User: The target is the regulatory protein MerR from Actinomycetes, and the binder is a nanobody.

Target: MAVDKLDDEDYPAWTMGQAADALDVQPAFLRSLDAAEVVQAHRSSGGHRRYSRRQLRLAARVRELFDDGMTLAAAERIVRLEDELAASRAENADLRRRLGEQAESTETERED

Starting nanobody: EVQLVESGGGLVQAGGSLRLSCVASGITVSNAYLAWYRQPPGNERDWVATIYKDNIKYADSVKGRFTVSRDNAKNTLYLQMNSLEPEDTATYYCWDIRGNIWGQGTLVTVSS

Backbone model:
Amino acid sequence: MAVDKLDDEDYPAWTMGQAADALDVQPAFLRSLDAAEVVQAHRSSGGHRRYSRRQLRLAARVRELFDDGMTLAAAERIVRLEDELAASRAENADLRRRLGEQAESTETERED
Amino acid sequence: EVQLVESGGGLVQAGGSLRLSCVASGITVSNAYLAWYRQPPGNERDWVATIYKDNIKYADSVKGRFTVSRDNAKNTLYLQMNSLEPEDTATYYCWDIRGNIWGQGTLVTVSS
């Protein structure tokens, strides 16, 4: 079986050059996001920047906002807010699922 | 719900051509940040091309031979592959970078 680390969205599979190619951006763009701590690259044992799928997704979003006319600072803030919102929604969905499972368990016990 | 479905793979002789399709639902291909990847047997997925807005970037190994296009009315991304070589043998995937969604893949086999 081929070793394909792309199943793990947090695995740092891309070098900076590969990430820049895949996103059709300049490496300098990715370095600026790292310096601004918007998309902070992982470091390999040799000190080289590596990017995960999640980080490519975030960098792509920053580029979209920048191309839509936002300053980098505004794009950074929007991406942070979107990420926080997604995390909050995921937690909300999980809590609702657990409440549904709790209600199902209670109903099952009563019917026994 | 985002779905990507690749098709058009098959067996072809070296020097031949194939056109792959990626039919999307849940996103609009004209606005999407999309890429083609391929996974040769026993190897990791390799980047082939990225399309975003009016820009398309190709891996050096496919430049001049492969062409990406869209049909917005059918919400479909295409990969036209010409002058195929045995080294192009792979399962080909489309990828929605922003949504982090992969298709199921379509197998292309190039016989020598």

Where do they meet?

Model: The modelled site is mostly helical. It includes target residues Ala20 to Val25, Trp14, and a stretch from Arg53 to Asp68 rich in both charges. All structures and binding effects here are computed estimates that experiments would have to confirm. Numbering is sequential along each chain and follows no antibody scheme.

User: The first trial changes Tyr33 to Leu in CDR1, with Tyr52 to Ile and Asn55 to Ile in CDR2. What happens?

Model: The modelled interface deteriorates sharply against the parent, meaning the best design so far. In the parent, Tyr33 hydrogen-bonds to target Arg63 and the Leu23 backbone, Tyr52 rests against target Arg63 and Glu64, and Asn55 is peripheral. The variant has no reliable pose, possibly because both aromatic rings are gone.

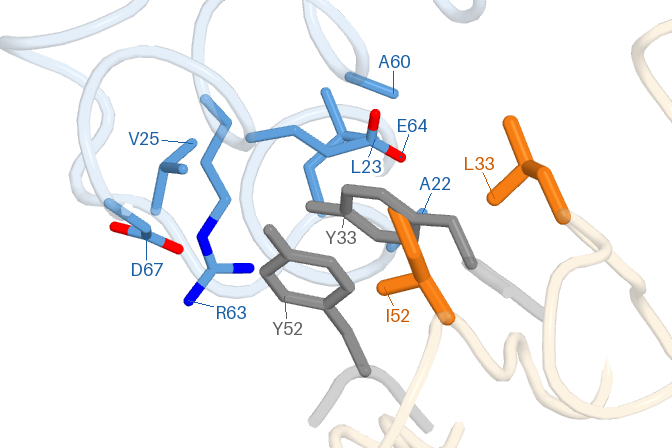
Tyr33 to Leu and Tyr52 to Ile near target Leu23, Arg63 and Glu64, with old side chains gray, new ones orange and target residues blue. Here and below, any dashes link polar atoms that lie close in one sampled model; the text goes by what most predictions agree on, which may be fewer bonds.

User: What about Tyr33 to Phe and Tyr52 to Ala, with Arg98 to Ile in CDR3?

Model: This set is strongly disfavored by the calculation, which cannot place it confidently. Phe keeps the ring of Tyr33 but lacks its hydroxyl, Ala removes the Tyr52 ring, and Ile cannot replace the salt bridge from Arg98 to target Glu64. Any of these losses could contribute.

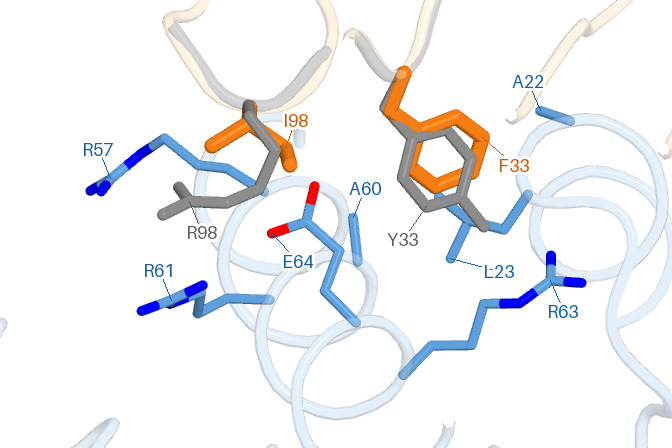
Tyr33 to Phe and Arg98 to Ile, overlaid on the parent's pose near target Leu23, Arg61 and Glu64.

User: And Arg98 to Lys alone?

Model: The predicted effect is positive, and this becomes the parent. Lys keeps the salt bridge to target Glu64, and its backbone gains a hydrogen bond to target Arg57. The close approach of like charges at target Arg61 disappears, which may help outweigh the lost packing of residue 98 on target Ala60 and of binder Tyr33 on Glu64.

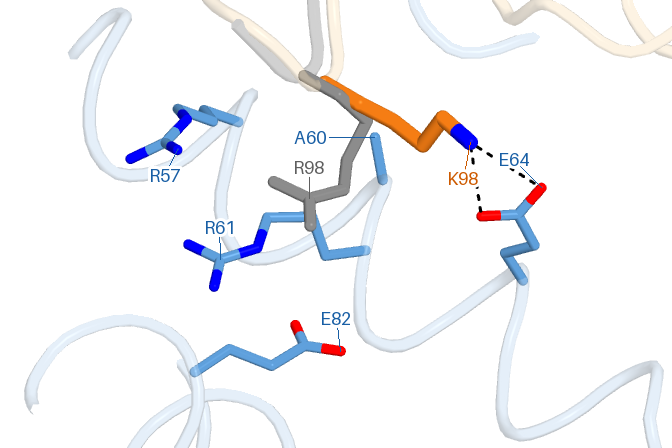
Arg98 to Lys beside target Arg57, Arg61 and Glu64.

User: How do Thr50 to Ser and Tyr52 to Lys in CDR2 fare with Trp95 to Phe in CDR3?

Model: They are predicted to weaken binding greatly, and no dependable pose emerges. In the parent, Thr50 hydrogen-bonds to the target's Ala22 backbone, Tyr52 to its Asp67, and Trp95 lies against its Trp14 and Leu56. Lys52 might be repelled by nearby target Arg63, but the three effects cannot be separated.

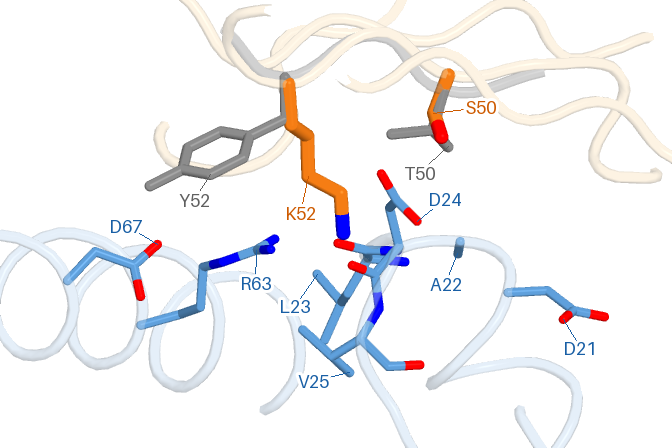
Tyr52 to Lys and Thr50 to Ser, overlaid on the parent's pose near target Ala22, Arg63 and Asp67.

User: What does Thr50 to Ala do by itself?

Model: Its predicted effect is strongly negative, leaving the placement uncertain. Ala lacks the hydroxyl that bonds to the target's Ala22 backbone and offers less surface to Ala22 and Asp24. This suggests that the small polar Thr is an anchor.

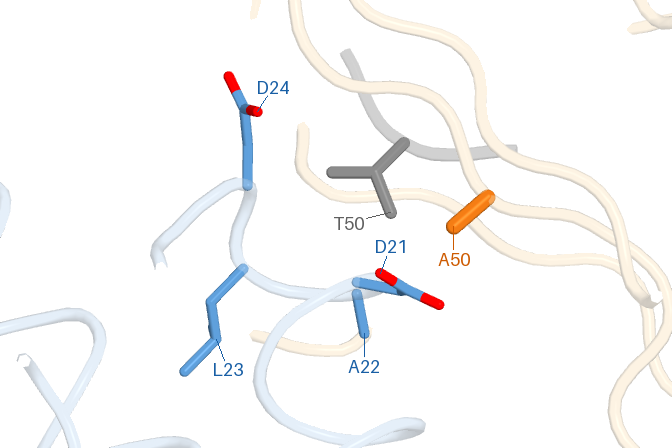
Thr50 to Ala beside target Ala22 and Asp24.

User: Next is Lys53 to Arg in CDR2, with Trp95 to Phe and Asn100 to Ser in CDR3.

Model: The modelled interface improves greatly, and all three mutations are carried forward. Binder Lys53 only grazes the target, whereas Arg, with its broad charged tip, forms a salt bridge with target Asp68 and a hydrogen bond to the Glu64 backbone. Phe95 leans on the target's own Arg53 instead of its Trp14 and Leu56. Ser100 keeps the hydrogen bonds to target Glu9 and Arg53, adding packing and a backbone hydrogen bond with the latter. No single mutation can be given the credit.

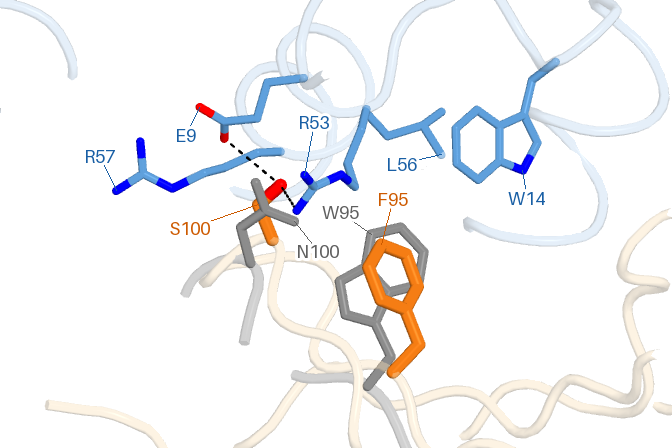
Asn100 to Ser and Trp95 to Phe near target Glu9, Trp14 and Arg53.

User: What about Phe95 to Gln, Ile97 to Gln and Ser100 to Asn, all in CDR3?

Model: That variant is predicted to bind far more weakly. The parent's Phe95 and Ile97 contact target Arg53 and Leu56, but here the nanobody shifts. The glutamines meet target Arg43 and His42, and Asn100 makes little contact. The original site may need nonpolar side chains at 95 and 97.

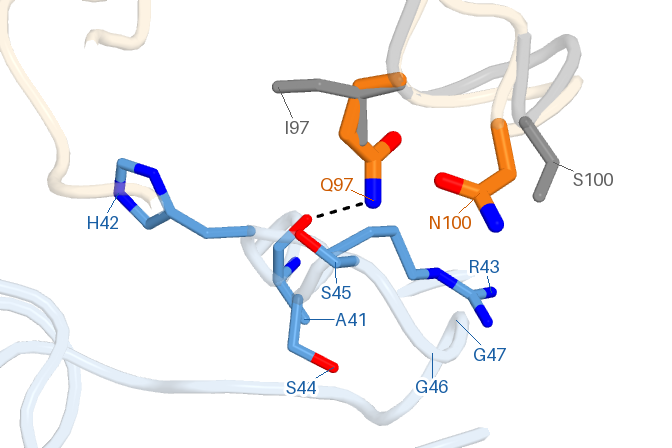
Ile97 to Gln and Ser100 to Asn, with the designs superimposed near target His42 to Gly47.

User: And Lys57 to Tyr in CDR2, with Lys98 to Gln and Gly99 to Asn in CDR3?

Model: The calculation heavily disfavors them and finds no convincing pose. Both lysines form salt bridges in the parent, Lys57 with target Asp21 and Lys98 with target Glu64, while Gly99 only brushes target Arg57. Losing the two charges is a plausible cause.

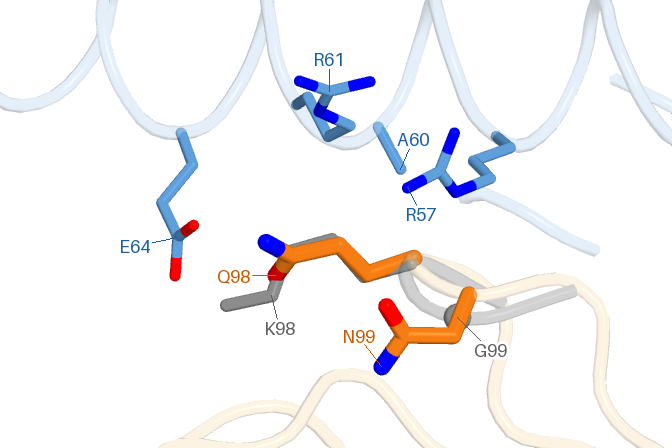
Lys98 to Gln and Gly99 to Asn, overlaid on the parent's pose near target Arg57 and Glu64.

User: How does Phe95 to Leu compare?

Model: It is predicted to weaken binding. Leu loses the contact with target Arg53, and hydrogen bonds from binder Tyr37 to target Trp14 and from binder Arg53 to target Glu64 also go. New contacts, including binder Gln39 with target Asp4, apparently do not compensate. A flat aromatic ring may fit this surface better than a branched chain.

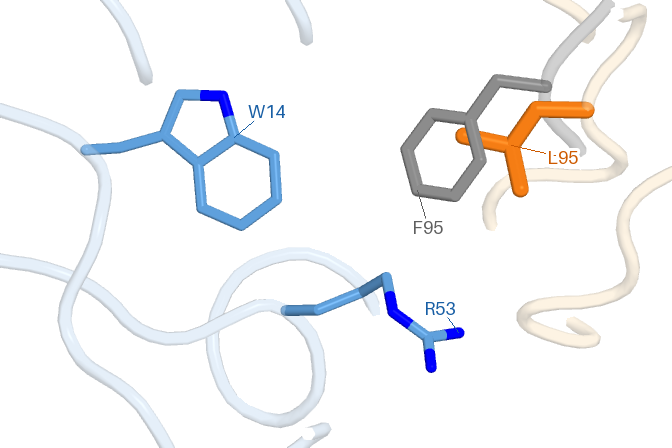
Phe95 to Leu beside target Trp14 and Arg53.

User: What about Lys98 to Arg, restoring the starting residue?

Model: The modelled interface deteriorates markedly. The nanobody adopts another pose, with Arg98 against target Phe66 and Gly69 instead of paired with Glu64. The direction agrees with the earlier comparison of these residues, though the contacts do not explain so large a shift.

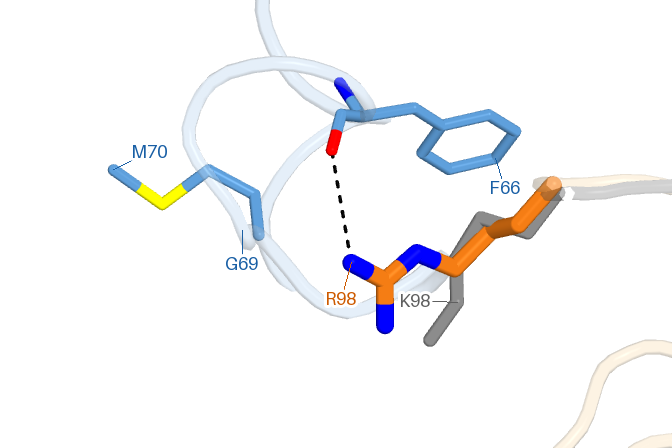
Lys98 to Arg, with the designs superimposed near target Phe66 and Gly69.

User: And Thr50 to Trp?

Model: Much weaker binding is predicted, with no trustworthy pose. Thr sits against target Ala22 and bonds to its backbone, and a bulky indole probably cannot reproduce that close fit.

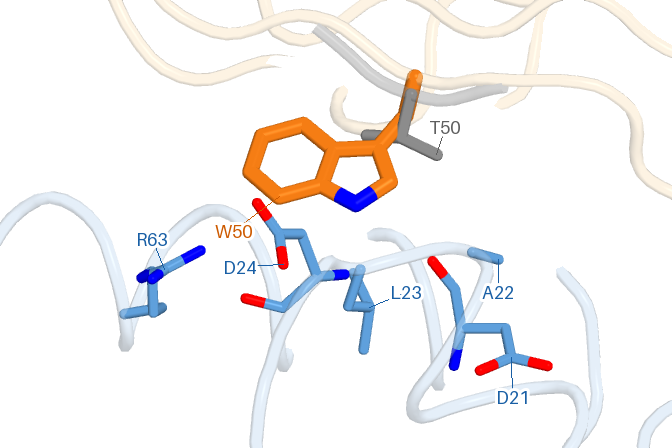
Thr50 to Trp, overlaid on the parent's pose near target Ala22 and Leu23.

User: What follows from Tyr33 to Val, Tyr52 to Ile and Gly99 to Pro?

Model: The predicted effect is large and negative, and the pose is unresolved. Both tyrosines lie against target Arg63 in the parent, and aliphatic replacements cannot supply their hydrogen bonds to target Leu23, Arg63 and Asp67. Proline may also constrain CDR3.

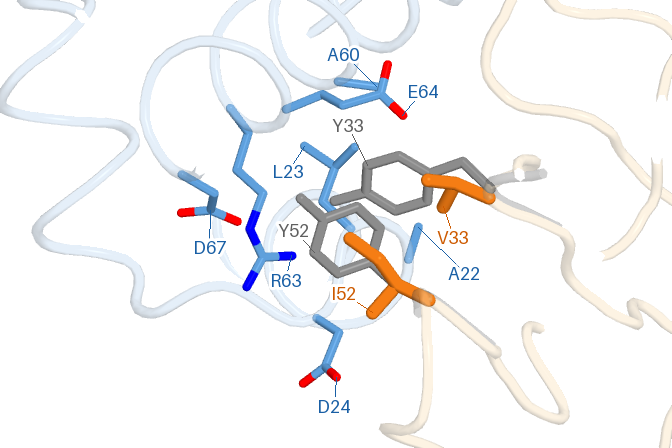
Tyr33 to Val and Tyr52 to Ile, overlaid on the parent's pose near target Leu23, Arg63 and Asp67.

User: How about Asn55 to Lys and Lys98 to Asp, with Ile101 to Gln in CDR3?

Model: This combination is strongly disfavored by the calculation and has no clear placement. Asn55 and Ile101 hardly engage the target, so one suspect is Asp98, which would face target Glu64 with a like charge. The trial does not isolate it, however.

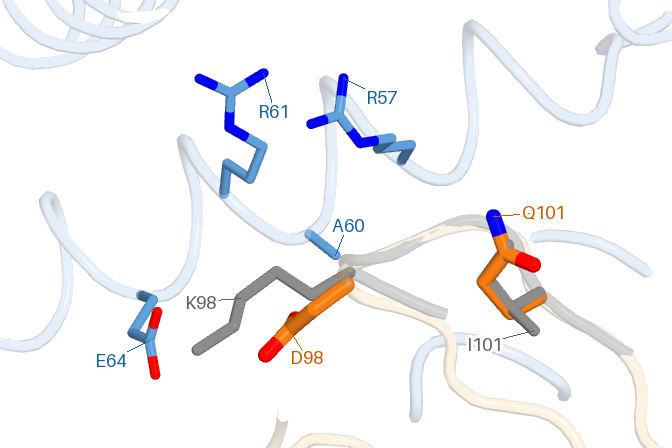
Lys98 to Asp and Ile101 to Gln, overlaid on the parent's pose near target Arg61 and Glu64.

User: And the binder mutations Thr50 to Ser, Arg53 to Ala and Ile97 to Arg?

Model: Together they are predicted to weaken binding severely, without a credible pose. Ala cannot bridge to target Asp68, and Arg97 puts a charge where Ile meets the nonpolar target Leu56. Ser50 retains a hydroxyl, but its own effect is unknown.

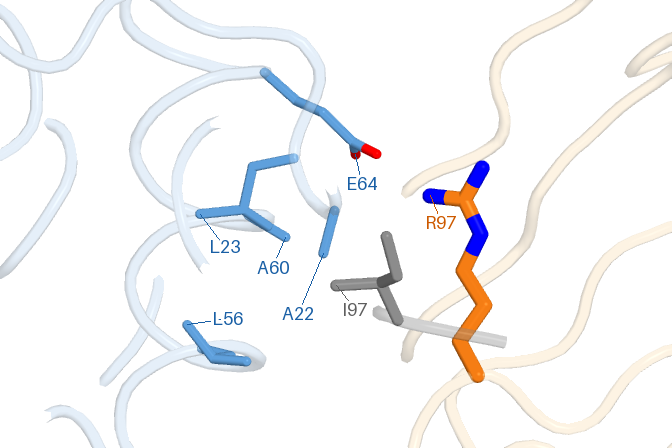
Ile97 to Arg near target Leu23, Leu56 and Ala60.

User: What does Lys57 to His do?

Model: The modelled interface deteriorates. Lys pairs with target Asp21 and touches Asp24, whereas His meets target Ala36 in a different pose. Being shorter and mostly neutral, His is probably a poorer partner for that acidic patch.

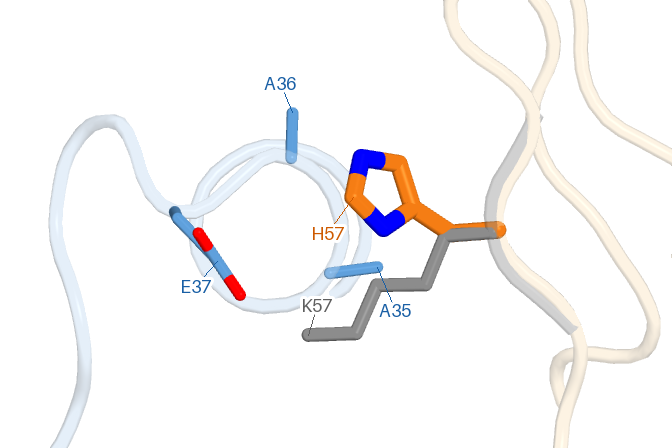
Lys57 to His, with the designs superimposed near target Ala36.

User: How does Lys98 to Thr fare?

Model: It is predicted to bind much more weakly. The nanobody repositions, with Thr98 against target Phe66 and its backbone bonded to target Arg63. Thr lacks the reach and charge for the Glu64 salt bridge, which may explain the move.

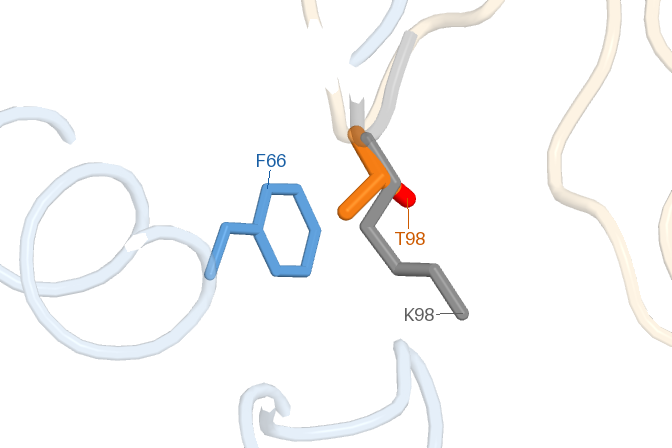
Lys98 to Thr, with the designs superimposed near target Phe66.

User: And Lys98 to Glu?

Model: The predicted effect is strongly negative, and no pose is well supported. An acid replaces the partner of target Glu64, so attraction presumably becomes repulsion, despite the target arginines nearby.

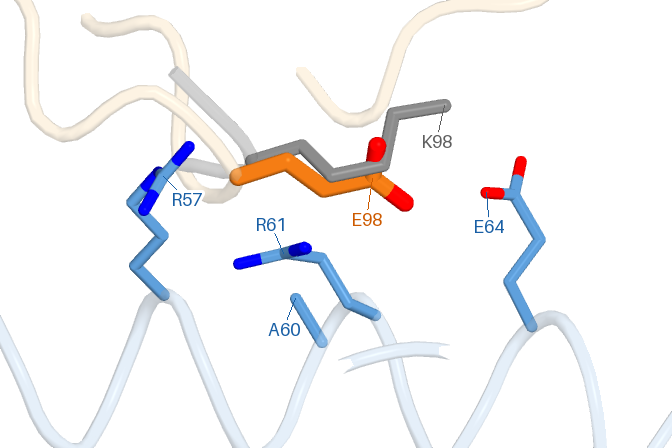
Lys98 to Glu, overlaid on the parent's pose near target Arg57, Arg61 and Glu64.

User: What about Asn31 to Asp in CDR1, with Tyr52 to Val and Arg53 to Ser in CDR2?

Model: These are disfavored by the calculation. The parent's Tyr52 and Arg53 engage target Asp67 and Asp68, while Asn31 is marginal. In the altered pose, Val52 touches target Ala36 and Leu72, and neither Asp31 nor Ser53 holds a contact. Losing the partners of those two target acids may be responsible.

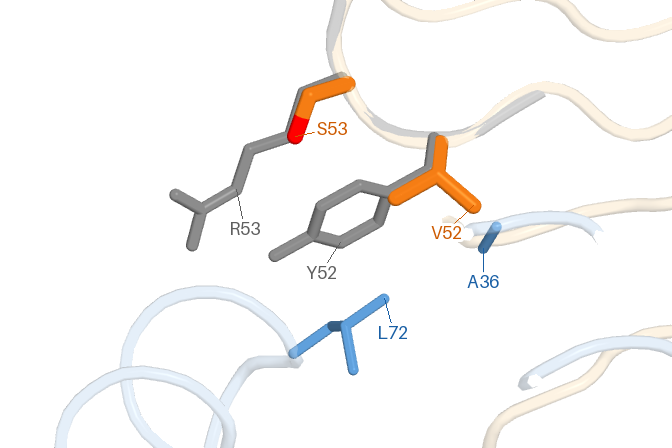
Tyr52 to Val and Arg53 to Ser, with the designs superimposed near target Ala36 and Leu72.

User: And Ser100 to Tyr?

Model: Binding is predicted to weaken. Tyr packs against and hydrogen-bonds to target Trp14, but gives up Ser's bonds to target Glu9 and Arg53. Binder Tyr37 also loses its bond to Trp14, although binder Trp47 and Thr50 gain bonds to the target's Asp21 backbone. The network around the smaller residue seems to be worth more.

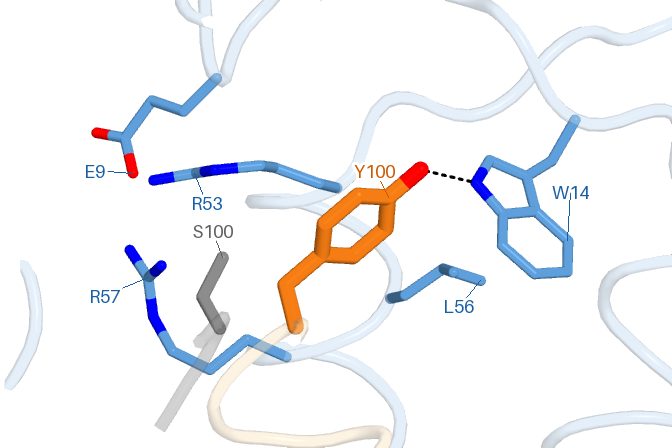
Ser100 to Tyr near target Glu9, Trp14 and Arg53.

User: Which design comes out best overall?

Model: It is the one carrying Lys53 to Arg, Trp95 to Phe, Arg98 to Lys and Asn100 to Ser. It is predicted to bind far more tightly than the start, with moderate confidence in the modelled interface.

Final nanobody: EVQLVESGGGLVQAGGSLRLSCVASGITVSNAYLAWYRQPPGNERDWVATIYRDNIKYADSVKGRFTVSRDNAKNTLYLQMNSLEPEDTATYYCFDIKGSIWGQGTLVTVSS

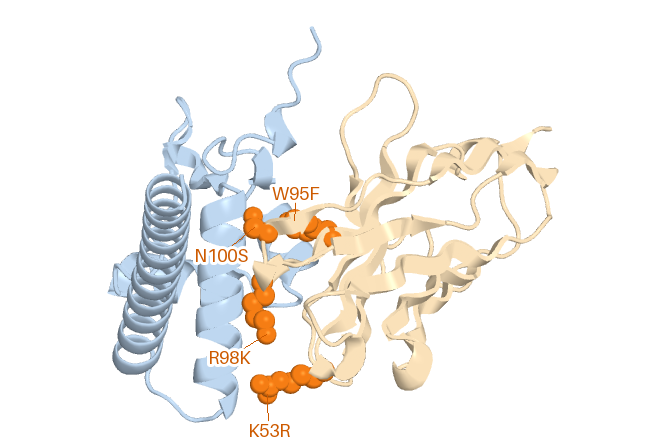
The whole final complex, with the target pale blue, the binder pale orange and side chains that differ from the start as orange spheres.

User: So what does this target want from a binder?

Model: The predictions favor positive side chains facing the target's acids: binder Lys98 at Glu64, Lys57 at Asp21 and Arg53 at Asp68. Charge alone seems insufficient at 98, where Lys is preferred even to Arg. They also favor small hydroxyl-bearing residues, with Thr50 at the target's Ala22 backbone and Ser100 at its Glu9 and Arg53.

Packing comes from an aromatic ring at binder position 95, Ile97 against target Leu56, and the hydrogen-bonding Tyr33 and Tyr52 around target Arg63. Support for binder positions 33, 52, 53 and 97 is less direct, since they change only in combinations. Framework residues Tyr37, Trp47 and Trp102 add contacts that no trial tests.

The calculations argue against removing or reversing those positive charges, replacing the aromatic rings with aliphatic chains, stripping the hydroxyl from position 50, or putting bulky residues at 50 or 100.